Side-chain changes in a nanobody against an Agrobacterium toxin

The site on this Agrobacterium toxin combines helical surface with a stretch of strand, and its nonpolar side chains lie among acidic and basic ones. A binder, here a nanobody, faces the problem of covering the nonpolar groups without leaving the neighboring charges buried and unpaired. All structures and binding outcomes described here are computed predictions, not measurements.

Target sequence: MRAYRLTPKAQIDLELIWDYTEKSWGVSQAEVYVQSIRKTLEGLADGSVISQSAEHIRKKYRKSLIGSHIIFFKENNNAVEVVRILHHRMDTSRL

Starting nanobody: QVQLVESGGGLVQAGDSLTLSCAASGRIFFIMTFGWFRQHPGKEREFVASISGSGGSTYYADSVKGRFTISRDDVKNMVYLQMNSLKPEDTAVYYCAAAWLNSRTIEAEDVTYWGQGTQVTVSS

Predicted starting complex, target first:
């Protein structure tokens, strides 16, 4: 079974998502939302979650929608590398 | 940000038991994988044990399997390492570690947050 790993930028993205969700909706909702992101990452790693090509943005990139965010990642036979977790309305020109 | 603080280290005799504690401060405790690493004098940090997210699976280095038990308390934001049947070879600085990995073991390069370490010395 493949692992998943977050780049330093993706770790910061997730921390900011937690901070915003906690401030806006409280700890319980932040836990639910961030757990849904974690479950999606696990599903990307084991192949149970559908993803789409994002090669129009960057070579070898894939994307998957979860809630209000898009997970951008690369993958090989051993791992899923999460490069960013961005709000779906964010400008991706700087990926 | 997550801060990790180890405690419970000390000097013990071979065959004794010791419990290490790691207090995690910060808001994302429940989704991280936690682990313990140890560093023998003059060597690189080596993996000891890990426990994945809430209700998560545990994994152990072969050298400690059956003697050490990792656990977590999500209410207190604590990670524990119960060390039984201690040997002189277990003498090391033990580090609490946190990572975003969902894998069976943690590589040191994948660790996001490290504790300061706590010394365990096992005399014969």

Numbering runs sequentially along each chain and follows no antibody scheme. Each design is made from the running best, initially the starting nanobody, and compared with it.

Y113T, in CDR3, leaves the binder's predicted affinity about the same. Tyr113 forms a hydrogen bond with target Glu15, whereas threonine makes no lasting contact, so that bond appears to contribute little here. The starting nanobody remains the running best.

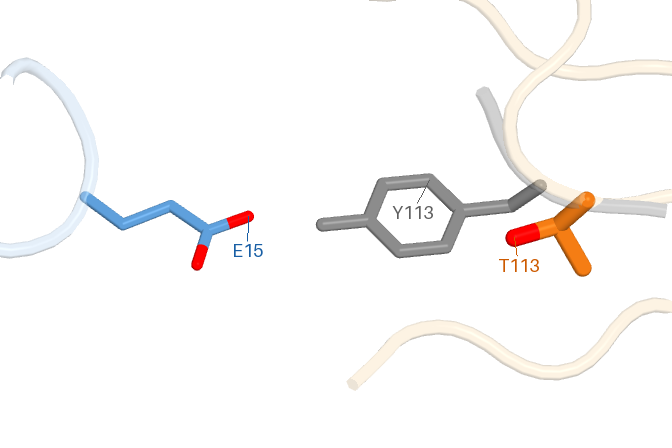
Y113T beside target Glu15, with the old side chain gray, the new one orange and the target blue. Throughout, dashed lines are the polar contacts of just the one model drawn; a bond that most other predictions lack is treated as absent in the text.

As a result of I28L+N102S, a great deal of predicted affinity is gained. In CDR1, Ile28 touches only target Trp18, while leucine also reaches Leu14, Glu15 and Val34, plausibly fitting this largely nonpolar patch better. In CDR3, Ser102 gives up asparagine's contact with target Glu42 but hydrogen-bonds to the backbone of target Tyr4, and binder Trp100 gains a backbone bond to target Leu6. This design cannot separate the changes, and both are carried forward.

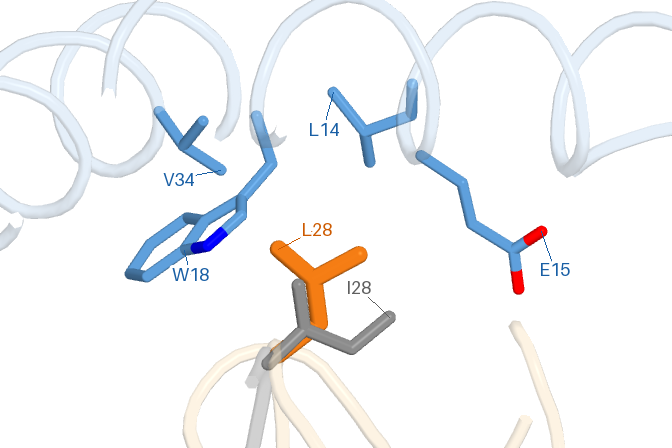
I28L with target Leu14, Glu15, Trp18 and Val34.

With F30L, the binder is predicted to hold the target far less firmly. Phe30 in CDR1 lies against target Trp18, Glu31, Val34 and Gln35. Leucine keeps only Glu31 and adds a backbone hydrogen bond to target Arg38, suggesting that it cannot span the surface the ring covers.

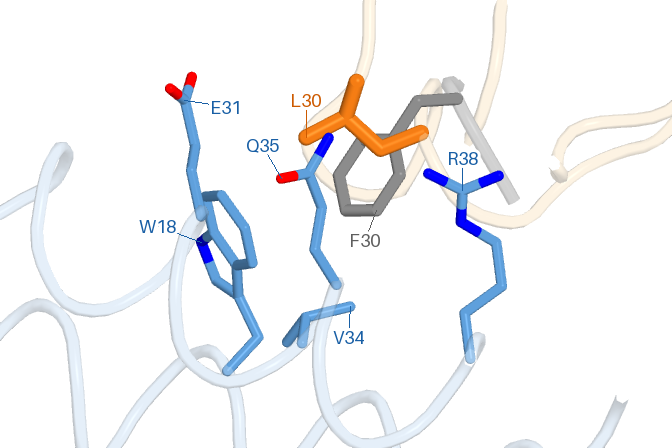
F30L with target Trp18, Glu31, Val34, Gln35 and Arg38.

The modelled interaction between the target and the F30D+D110L variant suffers greatly. Asp30 trades the ring's contacts for a backbone bond to target Arg38. In CDR3, Leu110 meets target Pro8 in place of aspartate's salt bridge to Arg5, and the binder shifts. Either the lost packing or the lost charge pair could be responsible.

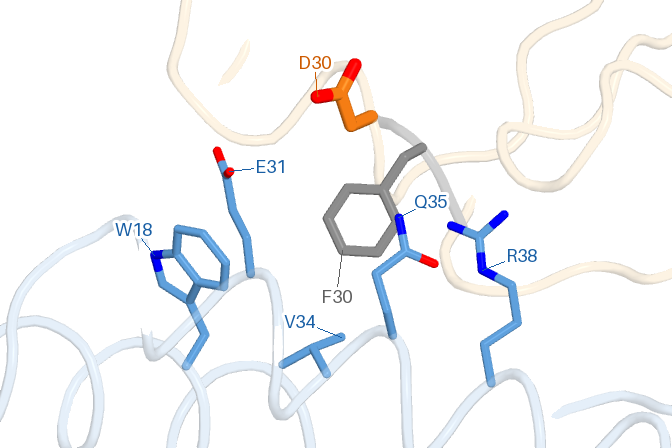
F30D with target Trp18, Glu31, Val34, Gln35 and Arg38.

If the binder takes on I31V+L101R, its engagement is expected to be severely impaired. In the running best, Ile31 of CDR1 rests against target Arg38 and Leu101 of CDR3 against target Arg5. The variant cannot be placed reliably, so repulsion between the new arginine and target Arg5 is only a conjecture.

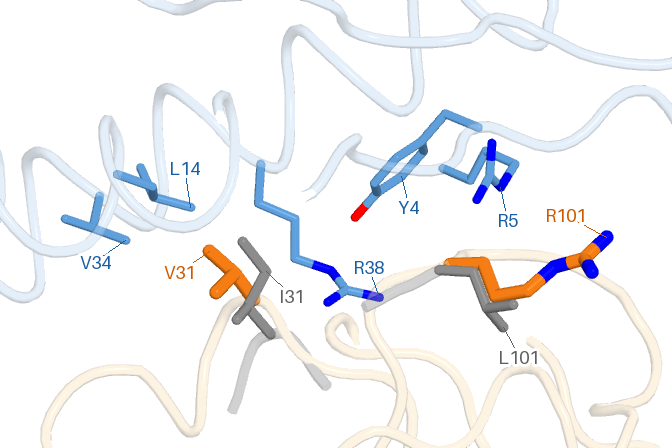
I31V+L101R with target Tyr4, Arg5, Leu14, Val34 and Arg38.

With F30A+I31F, predicted binding comes out weaker than for the running best. Phe31 extends beyond isoleucine's contact with target Arg38 to Tyr4, Leu6, Leu14, Val34 and Leu41. However, binder Ala30 makes only a backbone bond to target Arg38, and binder Trp100 loses its backbone bond to target Leu6. The new ring apparently does not repay these losses.

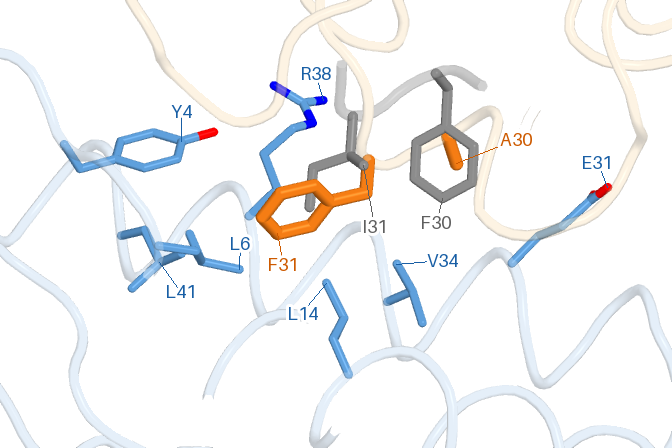
F30A+I31F with target Tyr4, Leu6, Leu14, Glu31, Val34, Arg38 and Leu41.

F30M+D110N renders the modelled binder less sticky toward the target. Met30 replaces the ring's packing with backbone bonds to target Gln35 and Arg38, while Asn110 loses the salt bridge and only grazes target Gln11. The binder also moves, and its Leu28 leaves target Glu15 and Val34.

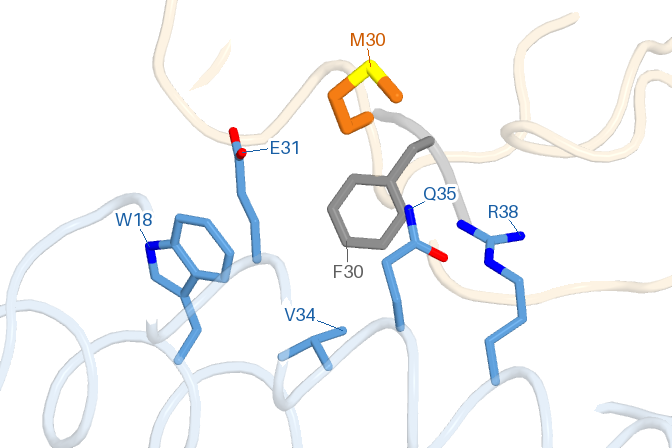
F30M with target Trp18, Glu31, Val34, Gln35 and Arg38.

As a result of D110S, much predicted affinity is lost, and no dependable binding arrangement emerges. Neutral serine cannot form the salt bridge to target Arg5, so this lone change suggests that the charge pair helps anchor CDR3.

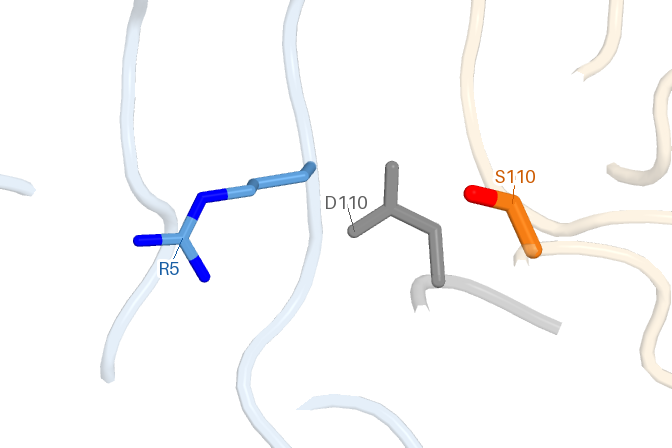
D110S with target Arg5.

With S103W, the binder is predicted to hold the target much less firmly. Ser103 in CDR3 just brushes target Ala3, and tryptophan finds no stable partner. The contacts do not explain so large a loss.

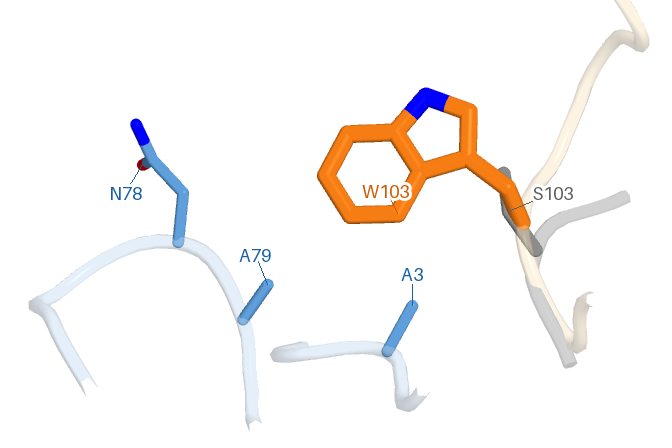
S103W with target Ala3, Asn78 and Ala79.

The computed interaction between the target and the R27Y+L28Y variant suffers badly. In CDR1, Arg27 lies against target Trp18 and pairs with Asp19, while Leu28 occupies the adjoining patch. The tyrosines remove a charge and add bulk, but the variant's placement is too uncertain to show which matters.

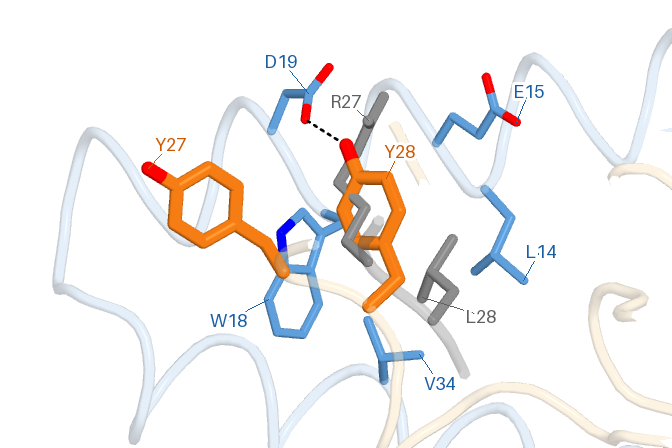
R27Y+L28Y with target Leu14, Glu15, Trp18, Asp19 and Val34.

If the binder takes on G53Y, its engagement is expected to be sharply impaired. Gly53 in CDR2 has no persistent target contact, yet the variant yields no trustworthy complex. The loop may need glycine's small size or flexibility.

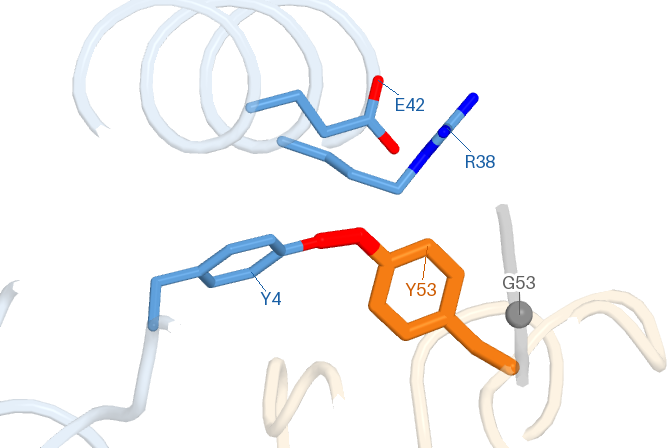
G53Y with target Tyr4, Arg38 and Glu42.

With S102L, predicted binding comes out far weaker than for the running best. Binder Ser102 bonds to the backbone of target Tyr4, whereas the leucine variant has no well-defined position. A branched, nonpolar side chain may suit this backbone pairing poorly.

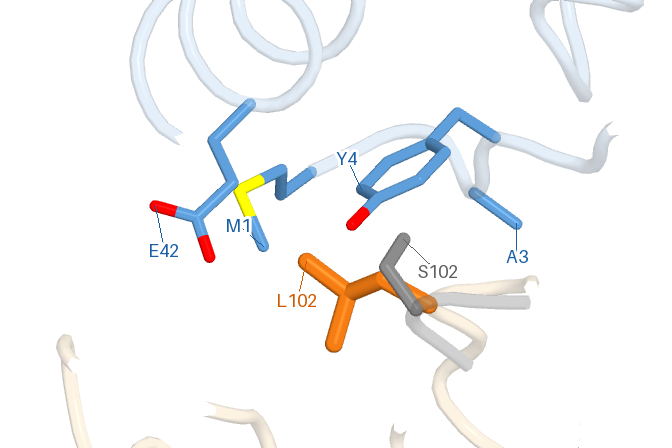
S102L with target Met1, Ala3, Tyr4 and Glu42.

I31V+D110Y lowers the binder's predicted affinity. Val31 meets target Trp18 and Val34 instead of Arg38. Tyr110 gives up the salt bridge, lies along target Arg5 through Pro8 and hydrogen-bonds to target Gln11 and Glu81. The binder shifts and its Leu28 and Phe30 lose some helix contacts, which may outweigh these additions.

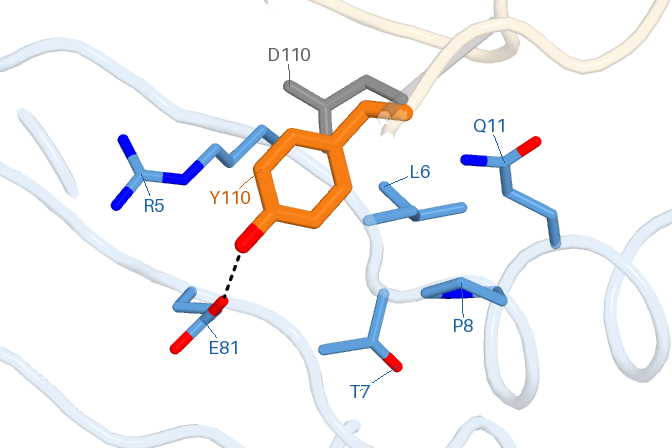
D110Y with target Arg5, Leu6, Thr7, Pro8, Gln11 and Glu81, the old binder overlaid on the new pose.

The predicted interaction between the target and the S103G+D110F variant suffers. Gly103 exchanges a faint contact with target Ala3 for a backbone bond to Tyr4, and Phe110 covers target Arg5, Leu6 and Thr7 without a salt bridge. Binder Leu28 and Phe30 both lose target Val34. Again, aromatic packing seems not to replace the charge pair, though the changes are not separated.

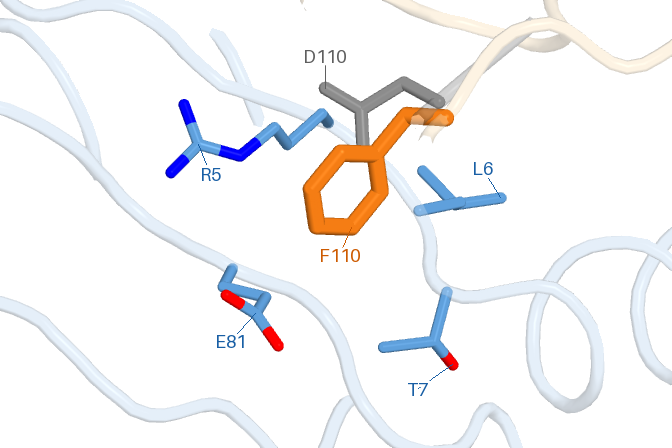
D110F with target Arg5, Leu6, Thr7 and Glu81, the old binder overlaid on the new pose.

With W100Y, the binder is predicted to hold the target far more firmly. Tyr100 in CDR3 keeps tryptophan's backbone bond to target Leu6 and its packing against Leu6 and Gln11. It also reaches target Leu14 and Glu15, and hydrogen-bonds to Glu15 instead of Gln11. A smaller ring tipped with a hydroxyl plausibly suits this boundary between nonpolar and acidic surface. The change is carried forward.

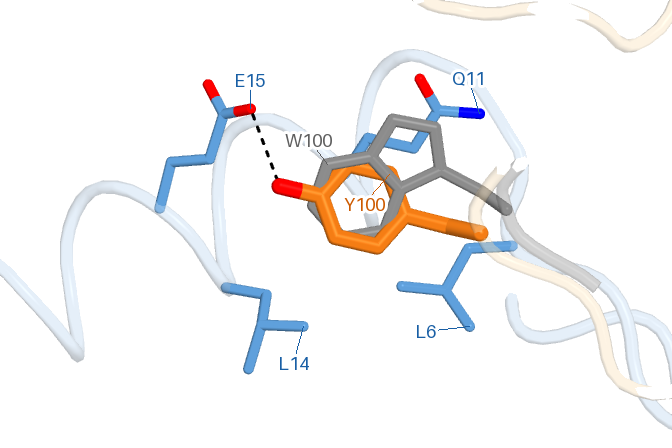
W100Y with target Leu6, Gln11, Leu14 and Glu15.

If the binder takes on S102N, its engagement is expected to be enhanced. The restored asparagine keeps serine's bonds to target Tyr4 and adds contact with Ala3, probably through its greater reach. This design becomes the running best. It also suggests that I28L supplied the earlier joint gain, although binder position 100 has changed since.

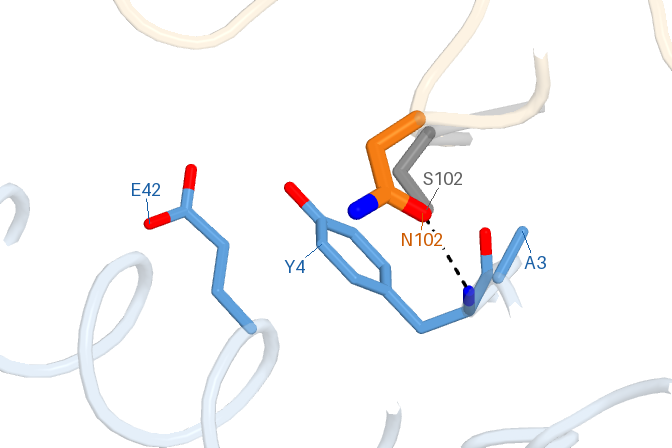
S102N with target Ala3, Tyr4 and Glu42.

With L101I+T112S, predicted binding comes out much weaker than for the running best. In CDR3, Ile101 still touches target Arg5, and Ser112 keeps the hydrogen bond to target Gln11 but not threonine's packing. Binder Asn102 loses target Ala3 and a bond to Tyr4. Isoleucine's branching near the backbone may disturb its neighbor, but neither change is tested alone.

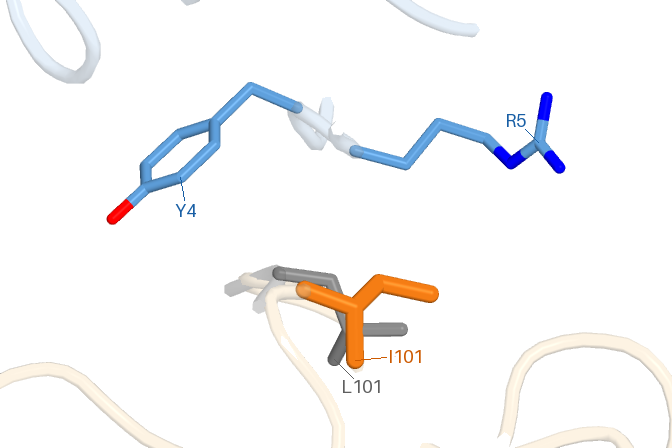
L101I with target Tyr4 and Arg5.

F30N+N102M renders the modelled binder far less sticky. Asn30 exchanges the ring's helix contacts for a backbone bond to target Arg38. Met102 keeps backbone pairing with target Tyr4 and touches Glu42, but loses Ala3 and the additional bond to Tyr4. Losing the ring may suffice to explain the decline, given F30L.

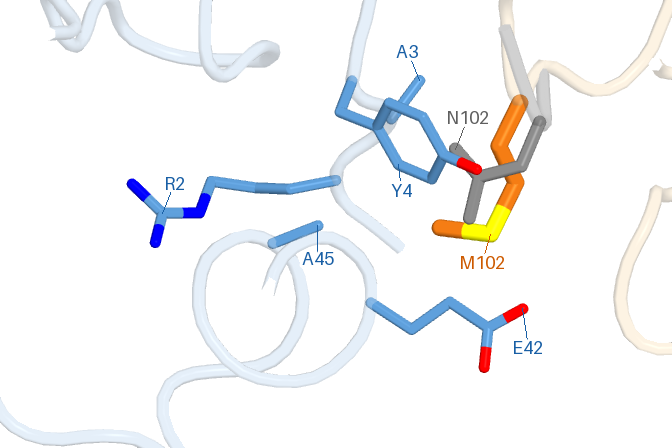
N102M with target Arg2, Ala3, Tyr4, Glu42 and Ala45.

The best design overall carries I28L+W100Y, with position 102 returned to asparagine. It is predicted to bind far better than the starting nanobody, and its interface is modelled with confidence.

Final nanobody: QVQLVESGGGLVQAGDSLTLSCAASGRLFFIMTFGWFRQHPGKEREFVASISGSGGSTYYADSVKGRFTISRDDVKNMVYLQMNSLKPEDTAVYYCAAAYLNSRTIEAEDVTYWGQGTQVTVSS

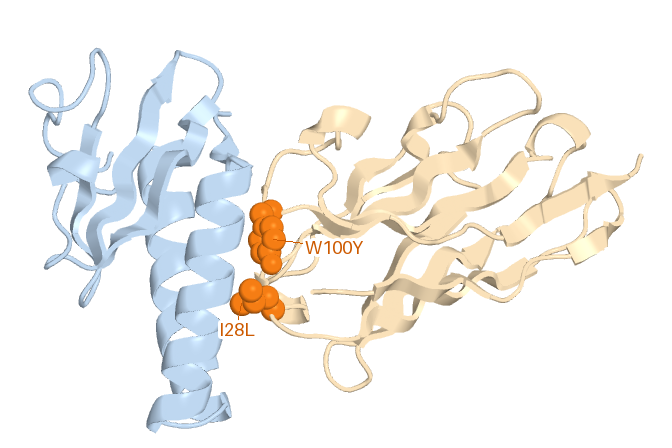
The final complex, with the target pale blue, the binder pale orange and the side chains changed by I28L+W100Y as orange spheres.

Against this target, the predictions favor a binder that covers the helices while pairing with the strand. On the helices they favor leucine at binder position 28 and phenylalanine at 30, both against target Trp18 and Val34, and tyrosine at binder position 100 to reach target Leu14 and Glu15. Along the strand they favor a compact polar residue at binder position 102, asparagine over serine, and aspartate at 110 opposite target Arg5. Binder Arg27, Ile31, Leu101 and Thr112 seem worth keeping, though the evidence comes only from paired changes, while position 113 tolerates threonine in the starting nanobody. The predictions disfavor removing the binder's ring at 30 or its charge at 110, and placing bulky side chains at 53, 102 or 103.